The binder covered a largely helical surface of the Fido domain-containing protein from Meiothermus hypogaeus, along with neighbouring strands and loops. This surface mixed aromatic and aliphatic side chains with several arginines and a glutamate.

Target sequence: MALPSASFFYRYKGHRYPTGKLVEVLHRNALVRYGGLEGVRDKSALESALYAPISTAGGEDAYPTFFSKVAALGFRLVRNHAFHDANKRTAWLVVETTLHANNYYISRPAIEIEDIMVMMAAGYLSIEGFRVFLLIACNQDYTDKHL

Starting minibinder, 72 residues: MTIIEIANDPDVSDNDKLVAAVDALYQSKKKHAGDSEKLSATKQYFSDFLDALDLDDVEAANDAVKEMARNV

Predicted complex (target, then binder):
């Protein structure tokens, strides 16, 4: 079910997921704090990332669990290079805020997070690898296939 | 504009409230490493803020941001 365009999140199968509005607001915030060229470089790249949680294949969700949906979202935000600047920082802000909006909280050092995001951007970390990282970072059982 | 200024201004946009809430949660996590009580409160008020926005409850949203600011 689609939420109003003014909403920061929409709900899908019991969880909150980011809208384009949330991403835009967090991207602007990242630029204010760290500098860089503002604006969306590739709108279809951004839209592709935003659709990850609700993507389907053969009538089934392409990413069946909450953490796989969030990992796919973050992966696409980083790899699709939707913004001129601050892609990794924006992707992390979106992922972290989405986790917080679903009552999951990251408890890992900033340097470890930075290393993970750099690895993902460089092509050395898969969606599943990022899912496992997010589970560990939120103190969840990473062997639980239902997360 | 500070979290306190945002919390006390009823004309602040939802965008500015969201930024303030995200920043308050970040600052609370940074300040209270190892102190779960204040951090737990800030986390709960962030959840309350989002619930208030879902219900279009402006007063509850503003109150939640205020409580987040008090618990940083």
């Amino acid at each position: 079910m689609a939420l109003p365009s003014a909403s920061f999140f929409y709900r899908y199968k019991g969880h909150r997921y980011p809208t384009g509005k949330l991403v835009e607001v967090l991207h602007r915030n990242a630029l204010v704090r760290y500098g860089g060229l503002e604006g969306v470089r590739d709108k279809s790249a951004l839209e592709s990332a935003l659709y990850a949680p609700i993507s389907t294949a053969g009538g089934e969700d392409a990413y069946p669990t909450f953490f796989s949906k969030v990992a796919a979202l973050g992966f696409r935000l980083v790899r699709n290079h939707a913004f001129h600047d601050a892609n990794k920082r924006t992707a992390w802000l979106v992922v972290e805020t989405t986790l917080h909006a679903n009552n999951y909280y990251i408890s890992r050092p900033a340097i470890e997070i930075e290393d993970i995001m750099v690895m993902m951007a460089a092509g050395y970390l898969s969606i599943e690898g990022f899912r496992v990282f997010l589970l560990i970072a939120c103190n969840q059982d990473y062997t639980d296939k239902h997360l | 504009m500070t979290i306190i200024e945002i919390a006390n201004d009823p004309d602040v946009s939802d965008n500015d409230k969201l930024v303030a809430a995200v920043d308050a949660l970040y600052q609370s996590k940074k300040k209270h490493a190892g102190d779960s009580e204040k951090l737990s409160a800030t986390k709960q008020y962030f959840s309350d803020f989002l619930d208030a926005l879902d219900l279009d409850d402006v007063e509850a949203a503003n109150d939640a941001v205020k409580e987040m600011a008090r618990n940083v």

The binder met the target through its second and third helices. Each design introduced replacements into the parent sequence, the best binder up to that point. Every structure and binding outcome described here was computed rather than measured.

## Design 1: positions 15 and 50

The replacements were N to F at position 15 and L to E at position 50. Binder N15, in helix 2, had rested against target F8 and V25, and L50, in helix 3, against target F9, R16 and A101. Predicted affinity decreased sharply, and no reliable binding arrangement emerged. A bulky ring or a partly buried charge could have been responsible.

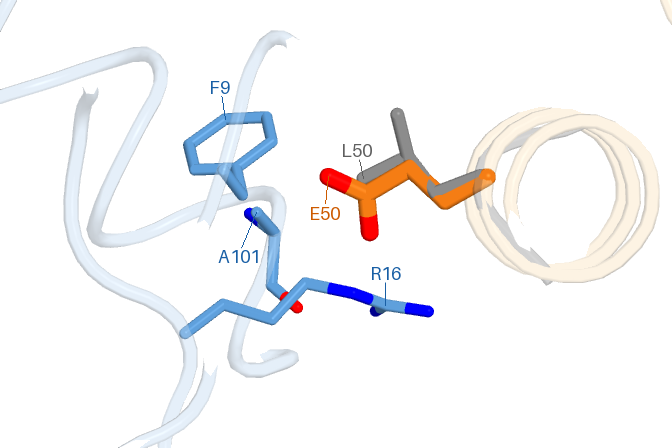
L to E at position 50, overlaid on the parent pose, with the old side chain gray, the new one orange and target F9, R16 and A101 blue. Dashes in these pictures mark polar contacts in a single prediction; the discussion ignores those that don't recur across predictions.

## Design 2: positions 51 and 54

Helix 3 received D to P at position 51 and D to N at position 54. Both aspartates had formed salt bridges with target R16, and D54 also with R11. The modelled interaction got much weaker, leaving the binder's placement uncertain. Lost negative charge and proline's disruption of the helix were both plausible causes.

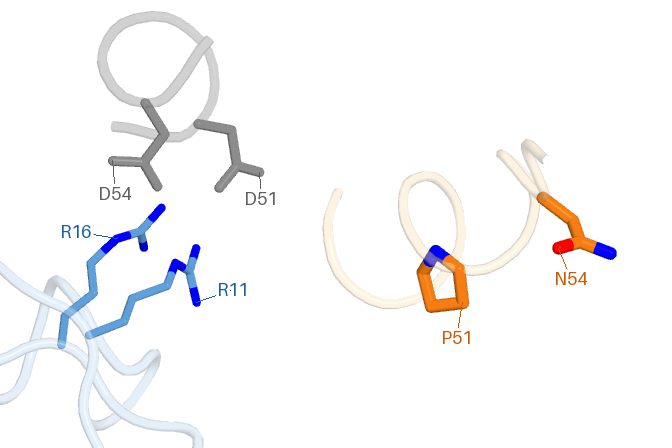
D to P at position 51 and D to N at position 54, overlaid on the parent pose beside target R11 and R16.

## Design 3: position 15

N to V at position 15 altered the residue lying against target F8 and V25. This was predicted to weaken binding greatly. Valine kept those contacts, but the binder shifted: its L18 left target L22 and its L50 left target R16. New hydrogen bonds, from binder D23 to target N29 and binder K43 to the backbone of target I106, apparently did not compensate. The original fit may have depended on a small polar residue here.

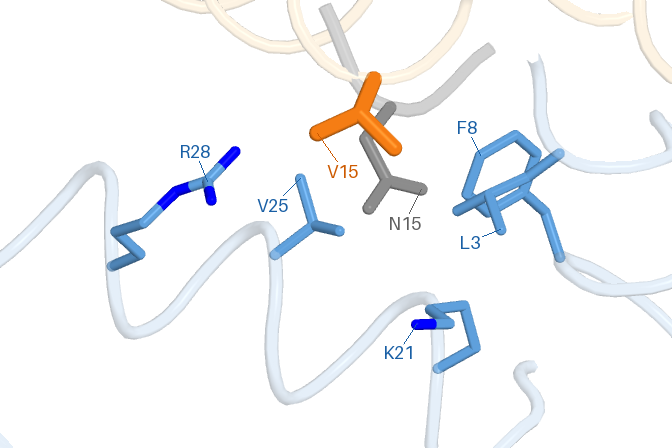
N to V at position 15, with target residues including F8 and V25.

## Design 4: positions 18 and 29

This design combined L to K at position 18 with K to Q at position 29, both in helix 2. Leucine had contacted target F8 and L22, while lysine had paired with target E96. Predicted affinity decreased steeply, and the binder could not be placed with confidence. Putting a charge among nonpolar residues, removing a salt bridge, or both could explain this.

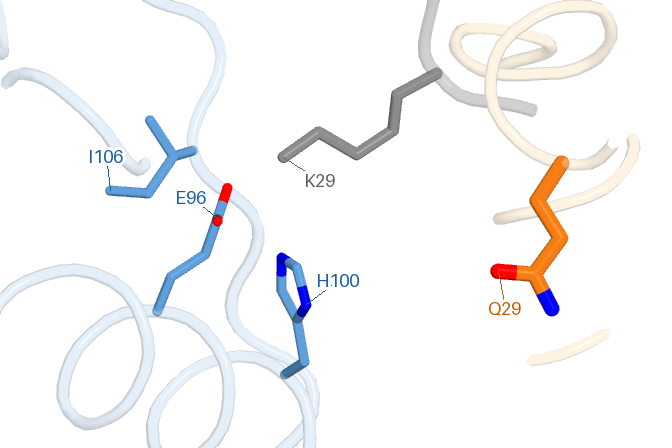
K to Q at position 29, overlaid on the parent pose near target E96, H100 and I106.

## Design 5: position 22

V to S at position 22 changed a helix 2 residue that had only grazed target L26 and T97. The modelled interaction became far weaker, with no dependable pose. Valine may have excluded water or supported the binder's fold in a way that small, polar serine could not.

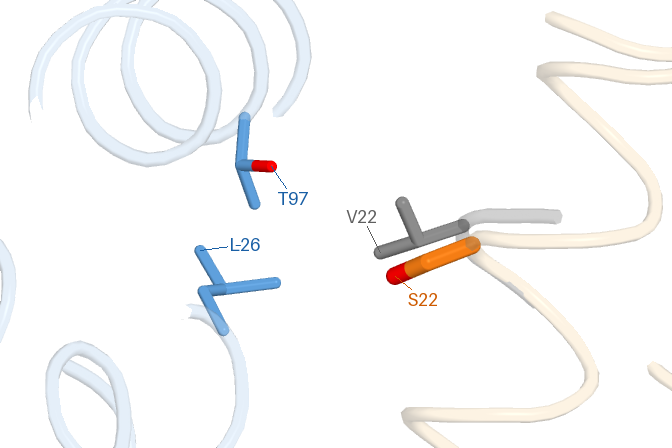
V to S at position 22, near target L26 and T97.

## Design 6: position 13

S to T at position 13 affected a binder loop residue without lasting target contact. Predicted affinity was essentially unchanged, and the replacement was not kept. Threonine also made no consistent contact, so its extra methyl group probably mattered little.

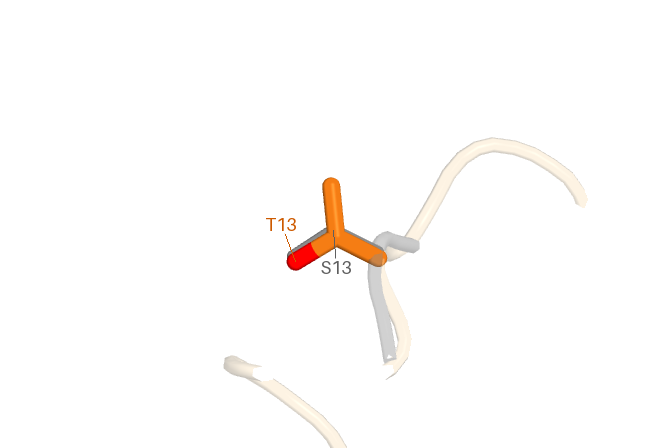
S to T at position 13, with no target residue close enough to show.

## Design 7: position 29

K to E at position 29 reversed the charge that had paired with target E96. The replacement was predicted to weaken binding severely. The new glutamate sat near E96, suggesting that repulsion had replaced attraction. Elsewhere, binder S47 gained a hydrogen bond to target N103, and binder L50 lost contact with target R16.

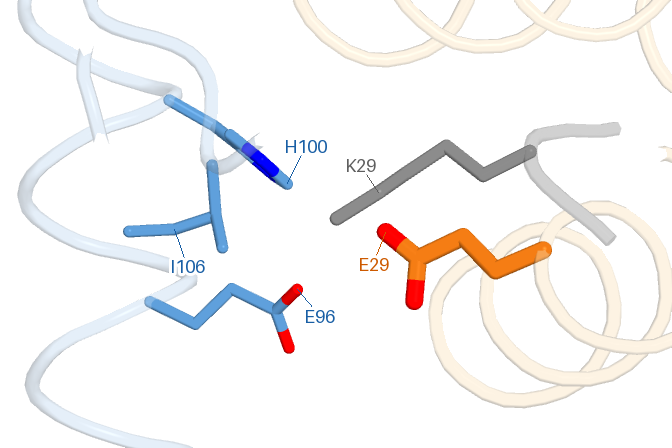
K to E at position 29, beside target E96, H100 and I106.

## Design 8: position 47

In helix 3, S to T at position 47 enlarged a residue that had brushed target N103. The modelled interaction stayed about as strong, and the parent sequence kept serine. Threonine formed a hydrogen bond with N103, perhaps worth little more than the bonds to water it displaced.

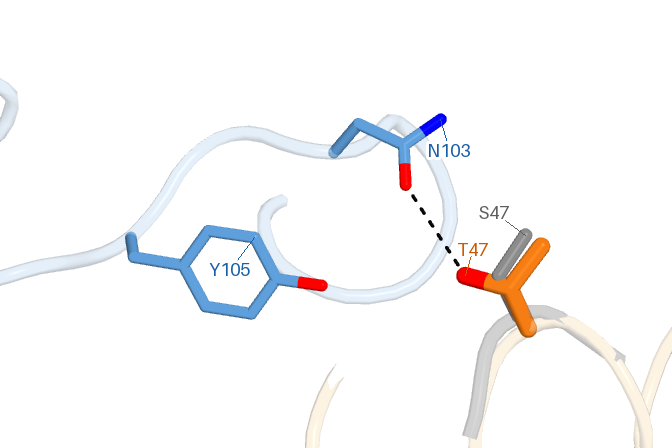
S to T at position 47, near target N103 and Y105.

## Design 9: positions 21 and 47

Here A to G at position 21 accompanied S to T at position 47. Binder A21, in helix 2, had no persistent target contact, and S47 had lightly touched target N103. Predicted affinity decreased greatly, and no trustworthy pose remained. Since threonine alone had been tolerated, glycine was the likelier cause, probably by destabilizing the helix.

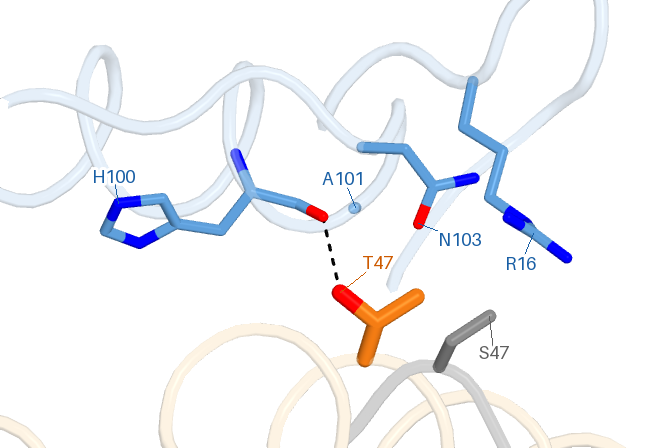
S to T at position 47, with target R16, H100, A101 and N103.

## Design 10: position 18

L to V at position 18 shortened the side chain that had met target F8 and L22. The modelled interaction got weaker. Valine reached only F8, suggesting that leucine's longer side chain filled this nonpolar patch better.

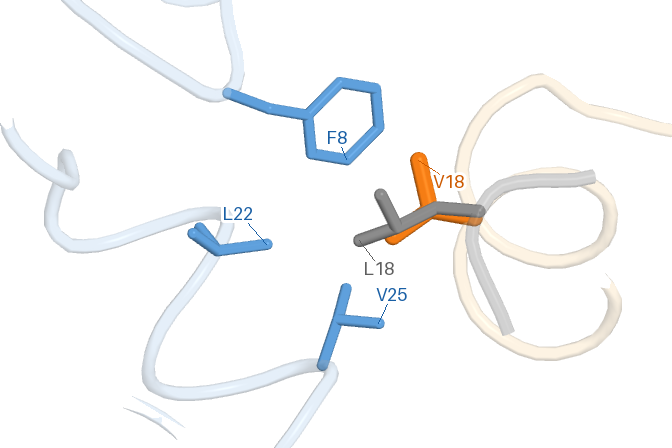
L to V at position 18, beside target F8, L22 and V25.

## Design 11: position 51

D to W at position 51 replaced a salt-bridge partner of target R16. A large decrease in predicted affinity followed, with no well-defined complex. Like proline earlier, tryptophan removed a negative charge beside arginine, a likely cost to which its bulk may have added.

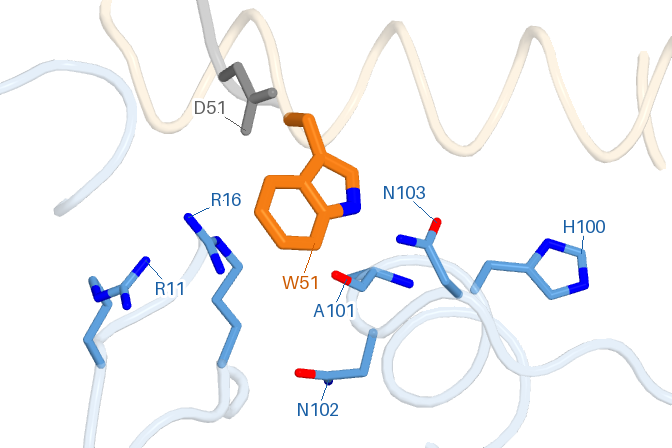
D to W at position 51, with target residues including R11, R16 and N103.

## Design 12: position 22

V to I at position 22 extended the residue that had skimmed target L26 and T97. Predicted affinity held roughly steady, and valine was retained. Isoleucine touched the same residues just as lightly, while binder L18 lost contact with target L22. Unlike serine, isoleucine preserved the nonpolar character that this position seemed to need.

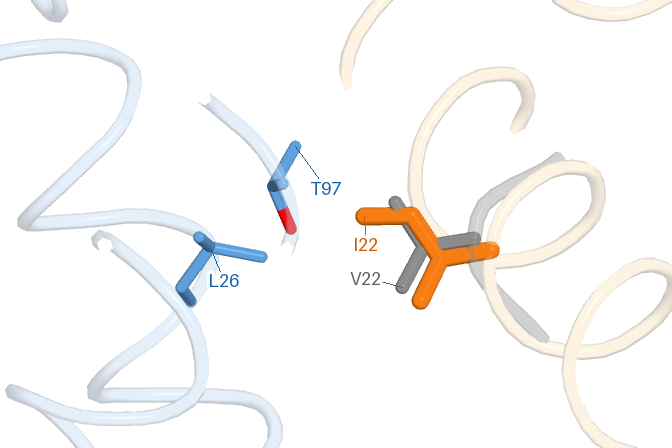
V to I at position 22, near target L26 and T97.

## Design 13: positions 25 and 53

L to S at position 25 came with L to G at position 53. Binder L25, in helix 2, had leaned on target H100, and L53, in helix 3, on target F8. Together they were predicted to weaken binding substantially, and the docking became uncertain. Lost nonpolar packing or reduced helix stability at either site could have contributed.

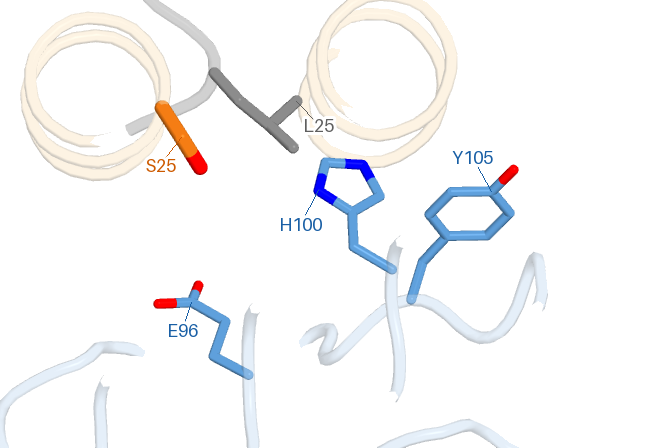
L to S at position 25, near target E96, H100 and Y105.

## Design 14: positions 42 and 54

Helix 3 received T to V at position 42 and D to E at position 54. Threonine had made no regular target contact, whereas aspartate had paired with target R11 and R16. The modelled interaction got stronger, and this design became the parent sequence. Binder E54 kept the salt bridges and also packed against R11, while V42 still lacked a stable contact. Glutamate's longer reach may have helped, although an effect of valine within the binder could not be excluded.

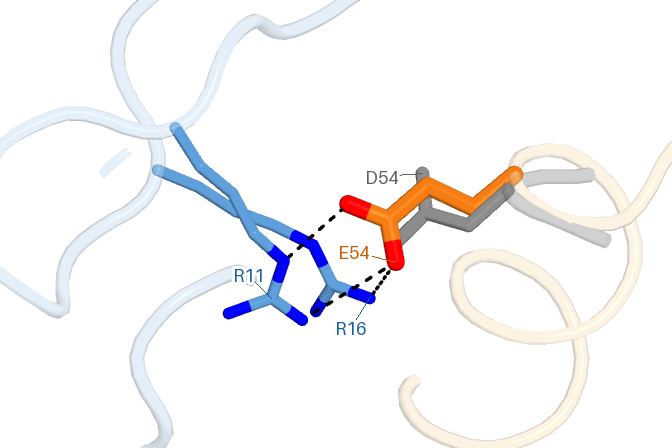
D to E at position 54, beside target R11 and R16.

## Design 15: position 54

E to Q at position 54 neutralized the residue that had paired with target R11 and R16. Predicted affinity decreased sharply, with no convincing pose. Because glutamine is nearly the same size as glutamate, the result pointed to negative charge as the important property.

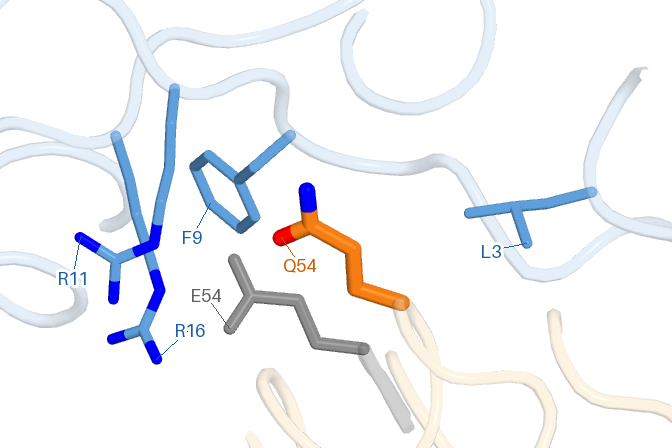
E to Q at position 54, with target L3, F9, R11 and R16.

## Design 16: position 43

K to R at position 43 changed a helix 3 residue lying against target Y105. This was predicted to strengthen binding, and arginine joined the parent sequence. It still contacted Y105, although packing between binder N15 and target F8, and between binder E54 and target R11, was lost. Arginine's flat guanidinium group may have suited the aromatic ring, but the contacts alone did not explain the gain.

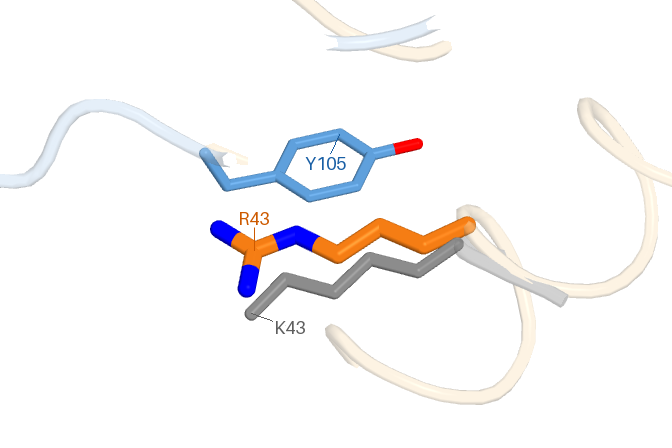
K to R at position 43, beside target Y105.

## Design 17: position 56

D to N at position 56 removed a charge from a binder loop residue with no sustained target contact. Predicted affinity remained about the same, so the parent sequence stood. Binder N15 regained contact with target F8, but the new asparagine did not engage the target, probably explaining the lack of effect.

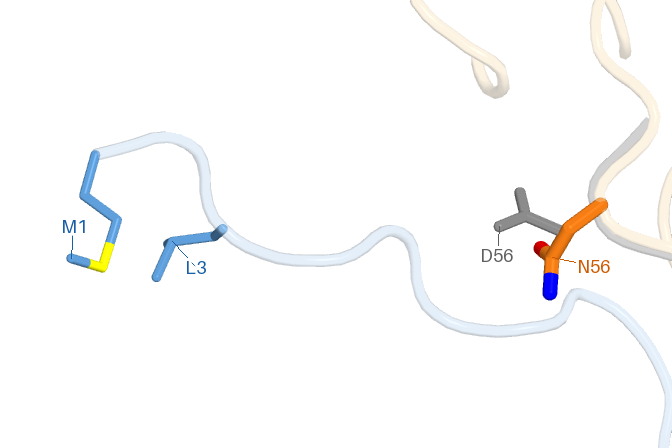
D to N at position 56, near target M1 and L3.

## The final design and what the predictions favored

The best sequence came from design 16: MTIIEIANDPDVSDNDKLVAAVDALYQSKKKHAGDSEKLSAVRQYFSDFLDALELDDVEAANDAVKEMARNV

It carried T to V at position 42, K to R at position 43 and D to E at position 54. Its interface was confidently modelled, and its predicted binding was much stronger than that of the starting design.

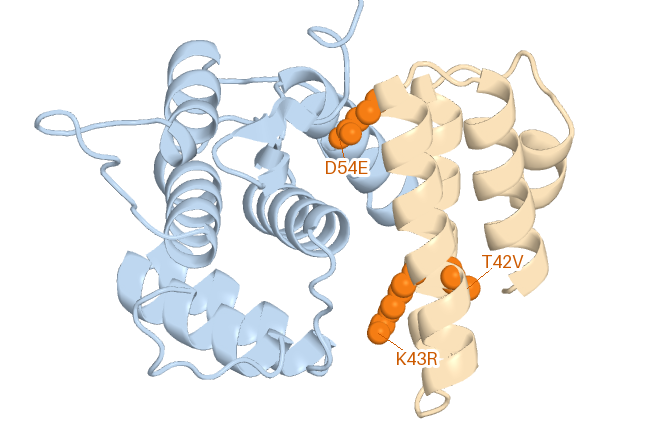
The final complex, with the target pale blue, the binder pale orange and side chains that differ from the start as orange spheres.

The predictions favored complementary charges: acidic residues at binder positions 51 and 54 facing the target's R11 and R16 patch, and lysine at 29 facing target E96. They also favored arginine at 43 against target Y105, asparagine over valine at 15, leucine at 18 against target F8 and L22, and valine or isoleucine at 22. Binder leucines 25, 50 and 53 appeared worth keeping, although each was replaced only alongside another residue. Binder D14, V19, D23 and F46 contacted target F8, N29, R33 and H100, respectively, but were never varied.

The models argued against neutralizing or reversing paired charges, making nonpolar contacts smaller or polar, and probably placing glycine or proline within the binding helices.